Substitutions in a nanobody designed against a DUF7716 protein

The target was a DUF7716 domain-containing protein from an unclassified Pseudomonas.

Target sequence: MNTFEVKEPILISTLIETVRLGHEFDDDLCLYSSDAADRIRADLVCYLDDYPDVVNDKDHYSTFVTTNNLHLLYYGEQFKDVMINALTQKPQASIGEIIEALNYYMENDDFLDHKLTPSA

Starting nanobody, numbered sequentially along the chain: QVQLQESGGGLVQPGGSLRLSCAASGDISGIIAIGWYRQSPGKQRELVATITSSDLALHVYSVKGRFTISRENAKNAWYLQMNSLKPEDTGVYYCHALSIDEPGSWGQGTQVTVSS

Predicted starting complex, target first:
Amino acid sequence: MNTFEVKEPILISTLIETVRLGHEFDDDLCLYSSDAADRIRADLVCYLDDYPDVVNDKDHYSTFVTTNNLHLLYYGEQFKDVMINALTQKPQASIGEIIEALNYYMENDDFLDHKLTPSA
Amino acid sequence: QVQLQESGGGLVQPGGSLRLSCAASGDISGIIAIGWYRQSPGKQRELVATITSSDLALHVYSVKGRFTISRENAKNAWYLQMNSLKPEDTGVYYCHALSIDEPGSWGQGTQVTVSS
């Protein structure tokens, strides 16, 4: 039940919104971006593609990822977990608040406490 | 703070065409994407198409090649051109404004009925 095609550009905020609206996210995929920045912005364009294979304890990315100089942004399982955690804490979380949660997890390997976050 | 009004729905025969319009009022500076969603009886709202403020358009599989989302040059109106309509396209079509700091805004919906 994938709403979006793999290997096609998606605005990350649109992906977040569709998941928030109840569309199923395929956590067997990863998010990739051409932007190697260490923070997600609302206008970031991302792509869905397979998890890397592990060869000799090193990640081996798909031809699409390597040819387009894409960088792993999020493992799908982790993206889904952060989405679930954020929306369970605050069902009305804004896109900005969800992006803050995603960035917090990237930096801390922990979930943001949304009860301490001001409403947008 | 953003208000959306849809128009252009109606009754049309299979194979026909309709153009839906979405007009935004209020503070539109925070809108990063506009989407068209549809809801058939007994189903959840489903995405049909989106367009970003930078004109990146995306259409779901079931409407690719038949529907086209577009934006007015003045940036306060959006359209969904629907060609080759099928009975399964029947539903209420909603315009949705995606913003960073506010919950998304929905219009009231416009009914599209495709029937012989």

Every structure and binding outcome described here was predicted by computation, and none was measured.

Variant 1 introduced S29D, I34M, L98I and I100E into the starting design, and predicted binding weakened. No reliable complex was modelled. Binder S29 and I34, in CDR1, had made no consistent contact. In CDR3, L98 had lain against target S13, E17 and I95, while I100 had rested on target A42 and hydrogen-bonded, backbone to backbone, with I95 and G96. A charged glutamate may have suited this largely nonpolar spot poorly, although no substitution was tested alone.

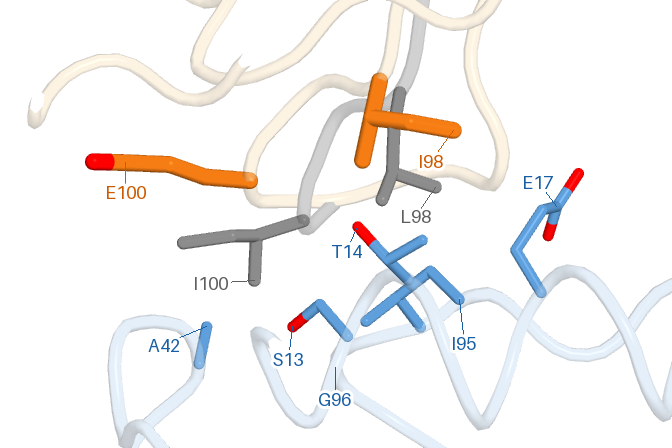
L98I and I100E overlaid on the earlier pose near target S13, E17, A42, I95 and G96, with old side chains gray, new ones orange and target residues blue. Only one of the repeated predictions is pictured each time, with dashes for its possible hydrogen bonds; the description keeps to bonds found in a majority of the models.

With L98I and D101E, variant 2 was predicted to hold the target about as tightly as the incumbent, still the starting design. Binder I98 kept target S13 and E17 but exchanged I95 for T14, while E101 only grazed target S94 and A120. Both substitutions preserved side-chain character, which probably explained their small effect. Neither was carried forward.

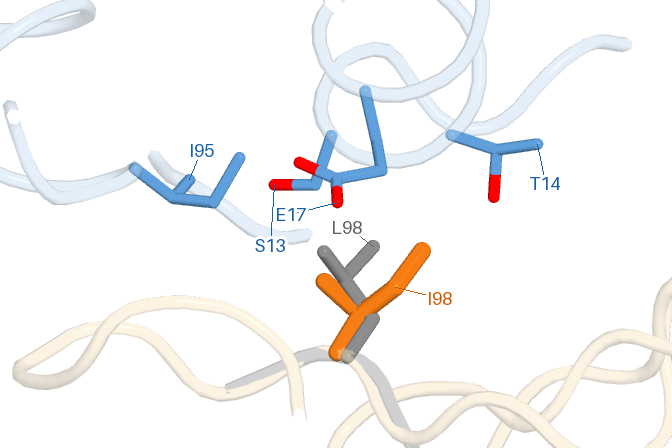
L98I with target S13, T14, E17 and I95.

Under I32L, L98A, I100F and D101K, predicted affinity fell sharply, and variant 3 had no dependable pose. Binder I32 and D101 had been peripheral. Alanine would remove most of the side chain that met target S13, E17 and I95, and phenylalanine would add bulk beside A42, so either could have disturbed the fit of CDR3.

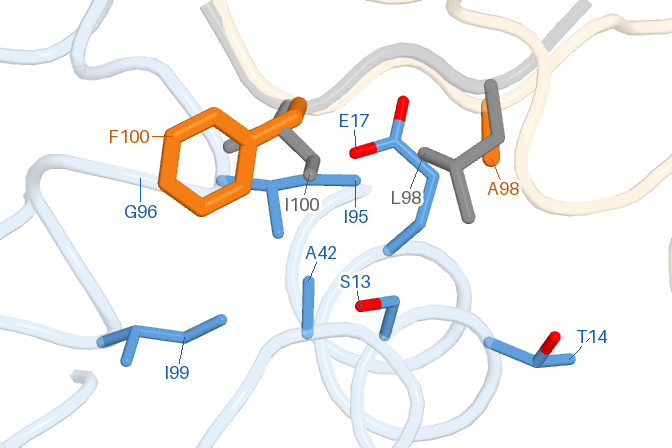
L98A and I100F with target S13, E17, A42, I95 and G96.

I34M and E102Y, when placed in the incumbent, shifted predicted binding favorably. Binder position 34 made no consistent target contact before or after, and Y102 lacked even the faint contact that E102 had made with target S94. The contacts therefore did not explain the gain, which might have reflected altered loop support or the removal of a negative charge near an acidic target. Variant 4 became the incumbent.

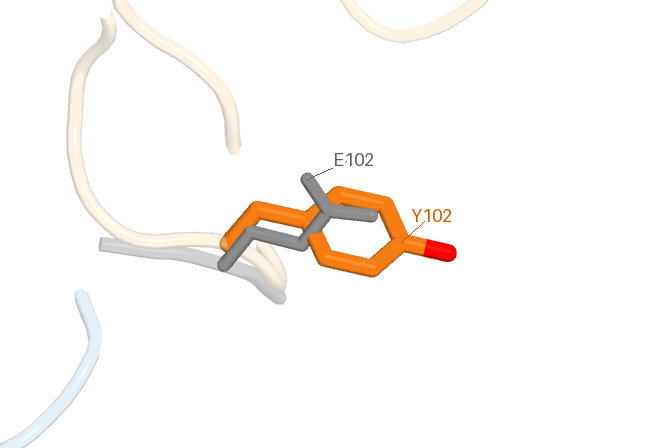
E102Y, with no target residue close enough to be drawn.

Variant 5, carrying T50N and L56F in CDR2, behaved in the prediction as a severely compromised binder. Its placement on the target was uncertain. Binder T50 had sat against target T14, and L56 against P9 and V45. Asparagine lacks threonine's methyl group and phenylalanine needs more room than leucine, so either might have spoiled a close nonpolar fit.

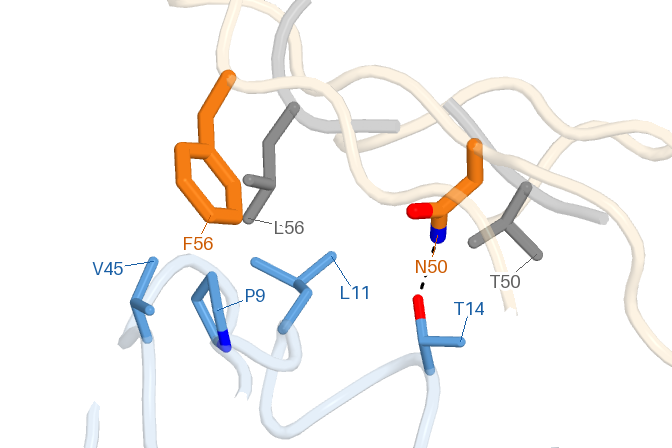
T50N and L56F with target P9, L11, T14 and V45.

For variant 6, with I32T, A33L, L98Q and I100T, the computed effect on binding was strongly unfavorable. No credible pose emerged. Binder I32 and A33 had lightly touched the region around target L11, whereas L98 and I100 had made firmer contacts, including target I95 and A42, respectively. Making both CDR3 residues polar plausibly cost hydrophobic burial, though the CDR1 substitutions may have contributed.

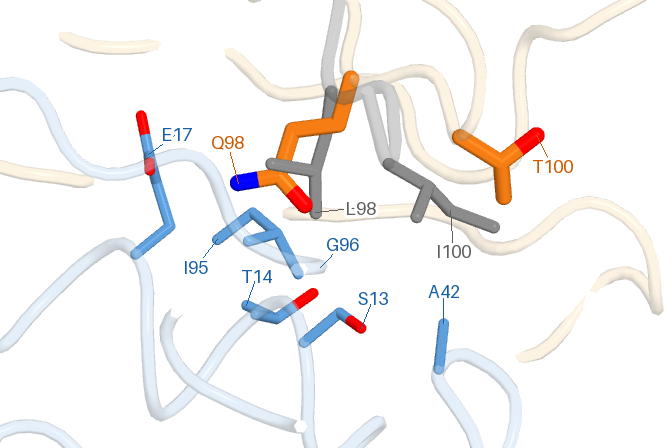
L98Q and I100T overlaid on the earlier pose near target S13, E17, A42 and I95.

Variant 7 introduced A33D and T50V, and predicted binding was essentially unchanged. Binder D33 formed a hydrogen bond to target S13, but V50 only brushed L11 and T14, where threonine had nestled against T14. Elsewhere, binder L58 took over target P9 from L56 and lost F4. The gains and losses appeared to offset each other, and the incumbent was retained.

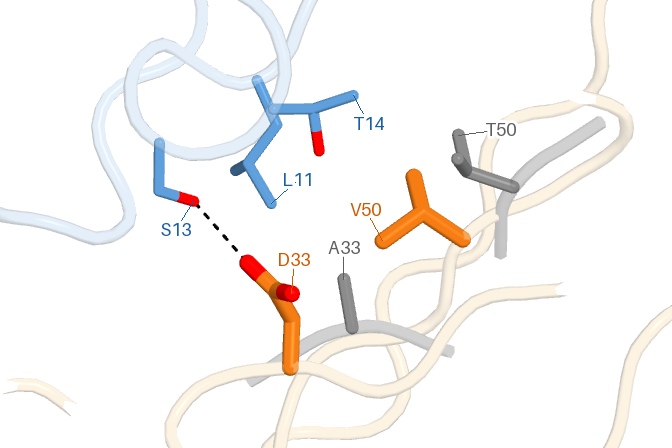
A33D and T50V with target L11, S13 and T14.

With D55G, L98I, S99T and D101E, variant 8 was expected to hold the target more weakly. The complex could not be modelled with confidence. Binder D55 had made no consistent contact, and S99 had only skimmed target I95. Because L98I and D101E had been tolerated together in variant 2, added CDR2 flexibility from glycine was one possible cause, but the contacts did not settle the matter.

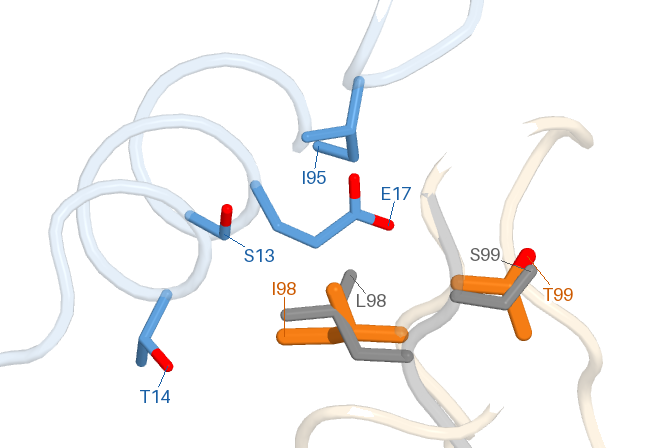
L98I and S99T with target S13, T14, E17 and I95.

Under I32P and L58V, the predicted affinity of variant 9 dropped steeply, and no reliable pose remained. Binder L58 had reached the hydrophobic target residues F4 and I10, which the shorter valine might have failed to do. Binder I32 had lain at the edge of target L11, S13 and A42, where proline could also have distorted CDR1.

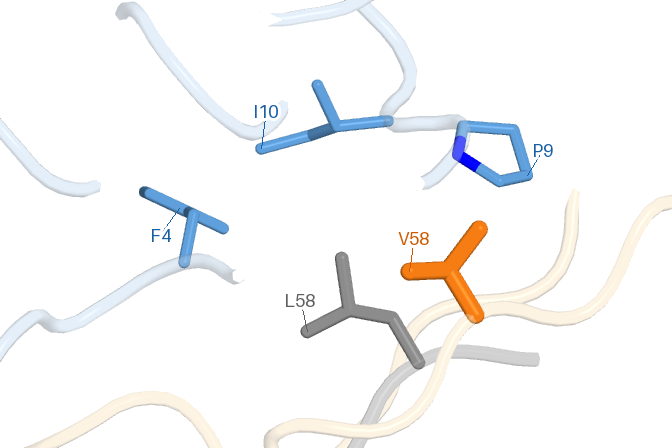
L58V with target F4, P9 and I10.

I32F, T52V, L56A and D101A, placed together in variant 10, shifted predicted binding unfavorably. Binder F32 pressed against target S13 and A42, V52 stayed on L11, and A101 remained marginal. However, A56 lost the leucine's contacts with target P9 and V45. The nanobody also moved: its T50 and L58 gained target L11, but framework Y37 left L21, and L47 left F4 and T18. These losses apparently outweighed the new packing.

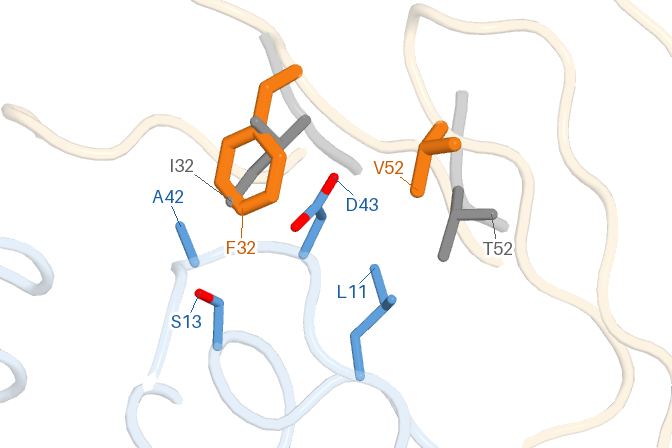
I32F and T52V with target L11, S13, A42 and D43.

Variant 11, carrying G30S, A33I, S54G and S99T, behaved in the prediction as a greatly improved binder. Binder I33 packed against target L11, which alanine had hardly reached. Positions 30 and 54 stayed clear of the target, and T99 still only skimmed I95. Binder Q44 gained target H23, L47 moved from F4 and T18 to T14, and L58 replaced L56 on P9. Better hydrophobic coverage of L11 was the most visible explanation, although A33I was not isolated. All four substitutions entered the incumbent.

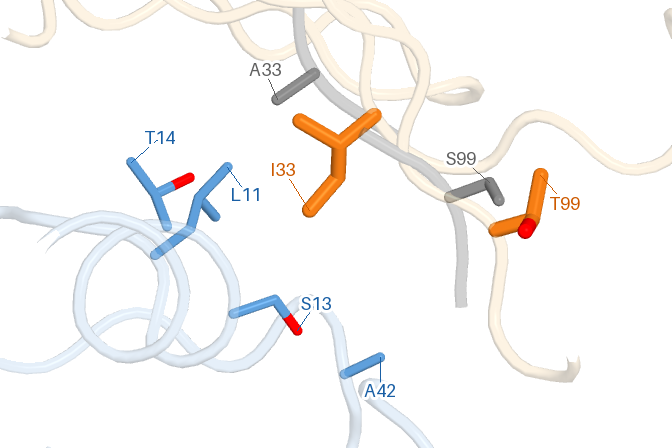
A33I and S99T with target L11, S13, T14 and A42.

For variant 12, with D55G, L98I, I100E and D101E, the computed effect was highly unfavorable for binding. No trustworthy pose was obtained. In the incumbent, binder I100 rested on target A42 and formed backbone hydrogen bonds with S94 and G96. As in variant 1, a charge there may have been costly, but D55G had also accompanied an earlier decline.

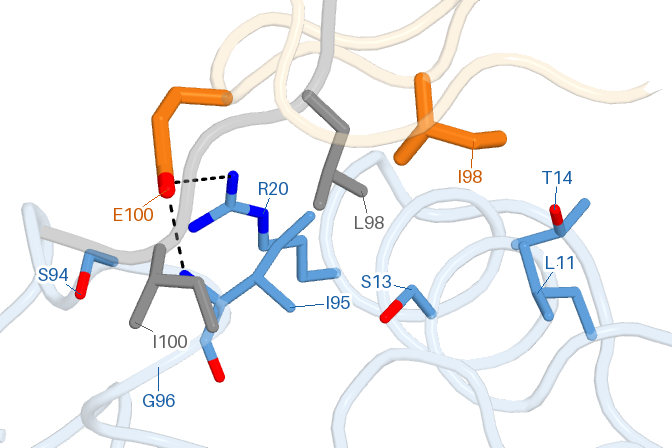
L98I and I100E with target S13, T14, S94, I95 and G96.

Variant 13 introduced T52P and I100F, and predicted binding weakened greatly. Local contacts survived: binder P52 stayed on target L11, and F100 kept A42 and the backbone hydrogen bonds while adding packing against G96. Farther away, binder L47 and L98 regained target F4 and E17, but Q44 lost G22 and H23, and Y61 lost its backbone hydrogen bond to E5. The proline or the aromatic ring may have altered how the framework sat on the target.

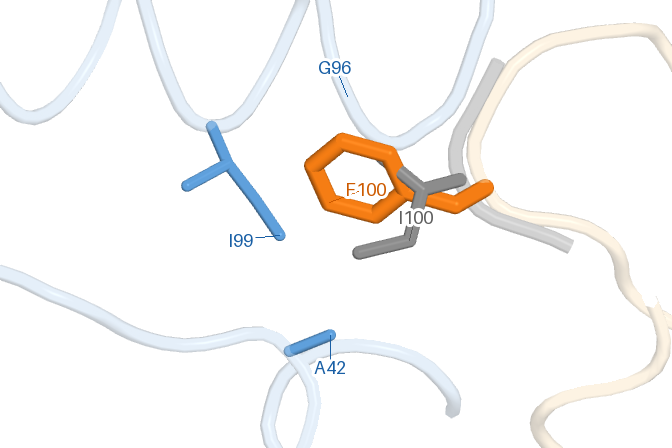
I100F with target A42, G96 and I99.

With L98I, I100E, D101E and Y102E, variant 14 was predicted to hold the target far more weakly. Its pose was again uncertain. The substitutions placed consecutive glutamates in the CDR3 segment that ran past target A42, S94 and G96, and undid E102Y. Burial of charge or repulsion from the acidic target could have been responsible.

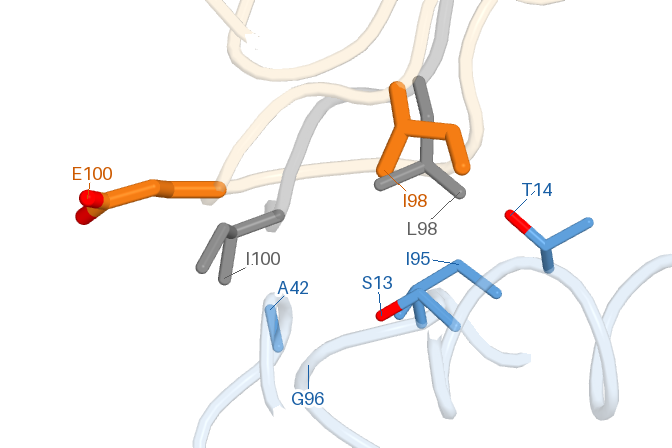
L98I and I100E overlaid on the earlier pose near target S13, A42, I95 and G96.

Under L98I and I100L, predicted affinity rose, and variant 15 became the incumbent. Binder I98 kept target S13 and I95, while L100 preserved the backbone hydrogen bonds with S94 and G96 but no longer packed on A42. No added contact accounted for the gain. Leucine, which does not branch next to the backbone, may have allowed a more favorable loop geometry while remaining nonpolar.

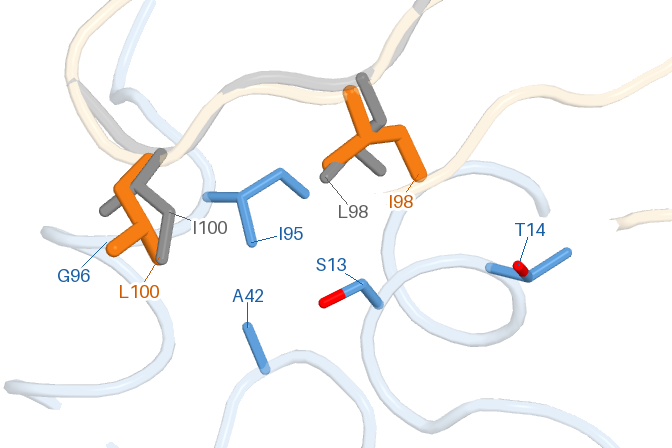
L98I and I100L with target S13, T14, A42, I95 and G96.

I33F, T99V, L100I and D101T, when placed in this incumbent, shifted predicted binding sharply for the worse. Variant 16 yielded no dependable complex. Phenylalanine may have been too large for the space beside target L11 that binder I33 had filled. The CDR3 substitutions also created a run of beta-branched residues, possibly straining the backbone alongside target S94 and G96.

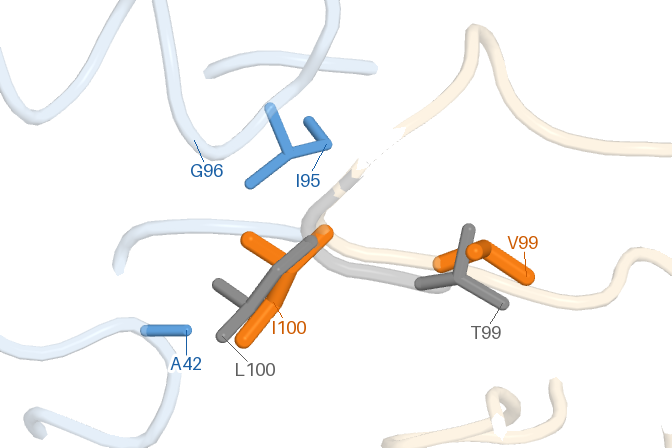
T99V and L100I with target A42, I95 and G96.

Variant 17, carrying L56I, L100P, D101N and P103G, behaved in the prediction as a badly compromised binder. It could not be placed reliably. Binder L56, D101 and P103 had made only glancing contacts, but the L100 backbone had hydrogen-bonded with target S94 and G96. Proline lacks an amide hydrogen and restricts the backbone, so it could have disrupted that pairing, while glycine at 103 may have loosened the loop.

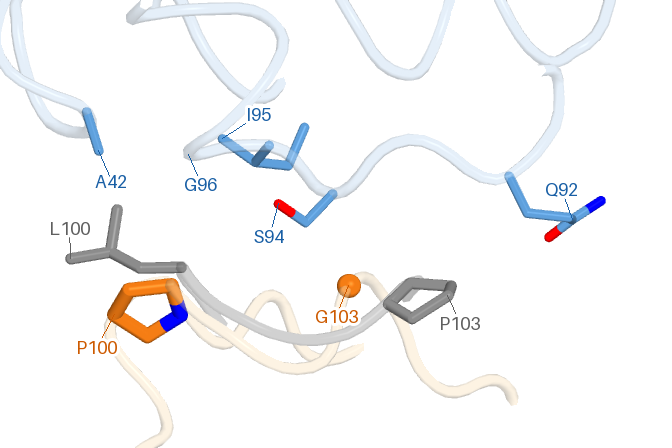
L100P and P103G overlaid on the earlier pose near target Q92, S94, I95 and G96.

For variant 18, with I32V and L100R, the computed effect on binding was strongly unfavorable. Binder V32 gained contact with target D43, but R100 lost the backbone hydrogen bonds with S94 and G96 and merely brushed G96. Binder L47 also lost target I10, and Y61 its bond to E5. The long, charged arginine probably displaced the loop, suggesting that a positive charge suited this position no better than a negative one.

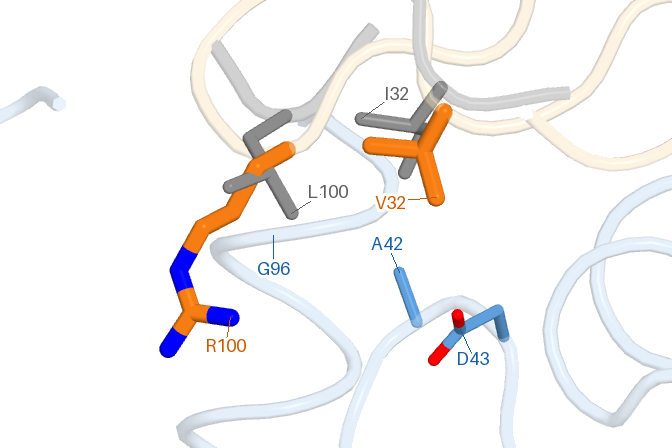
I32V and L100R with target A42, D43 and G96.

The best design overall was variant 15, which was predicted to bind far better than the starting nanobody. It carried G30S, A33I, I34M, S54G, L98I, S99T, I100L and E102Y.

Final sequence: QVQLQESGGGLVQPGGSLRLSCAASGDISSIIIMGWYRQSPGKQRELVATITSGDLALHVYSVKGRFTISRENAKNAWYLQMNSLKPEDTGVYYCHAITLDYPGSWGQGTQVTVSS

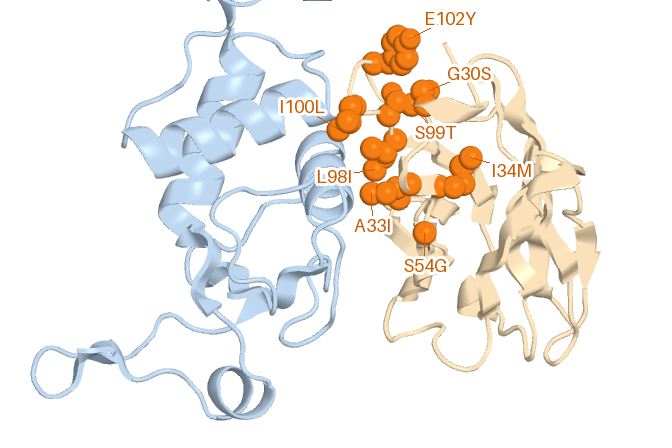
The final complex, with the target pale blue, the binder pale orange and side chains that differ from the start as orange spheres.

The predictions favored a binder that covered target P9, I10, L11 and T14 with moderately sized, largely nonpolar side chains, here I33, L47, T50, T52 and L58. In CDR3, they favored isoleucine or leucine at 98, against target S13 and I95, and leucine at 100, with its backbone free to hydrogen-bond with S94 and G96. Binder H96 lay against target E17. The framework completed the interface: Y37 and W106 covered target L21, Q44 and R45 hydrogen-bonded at G22 and H23, Y61 bonded to E5, and K64 formed a salt bridge with E8. These residues were never varied, so their role was inferred from contacts alone.

The predictions disfavored variants with charged, polar, aromatic or proline residues at binder position 100, alanine or glutamine at 98, phenylalanine at 33, proline at 32 or 52, glycine at 55, or shortened side chains at 56 or 58. Each was tested only alongside other substitutions, so individual effects remained uncertain. Overall, the models favored snug aliphatic packing that preserved both the CDR3 backbone pairing and the framework contacts.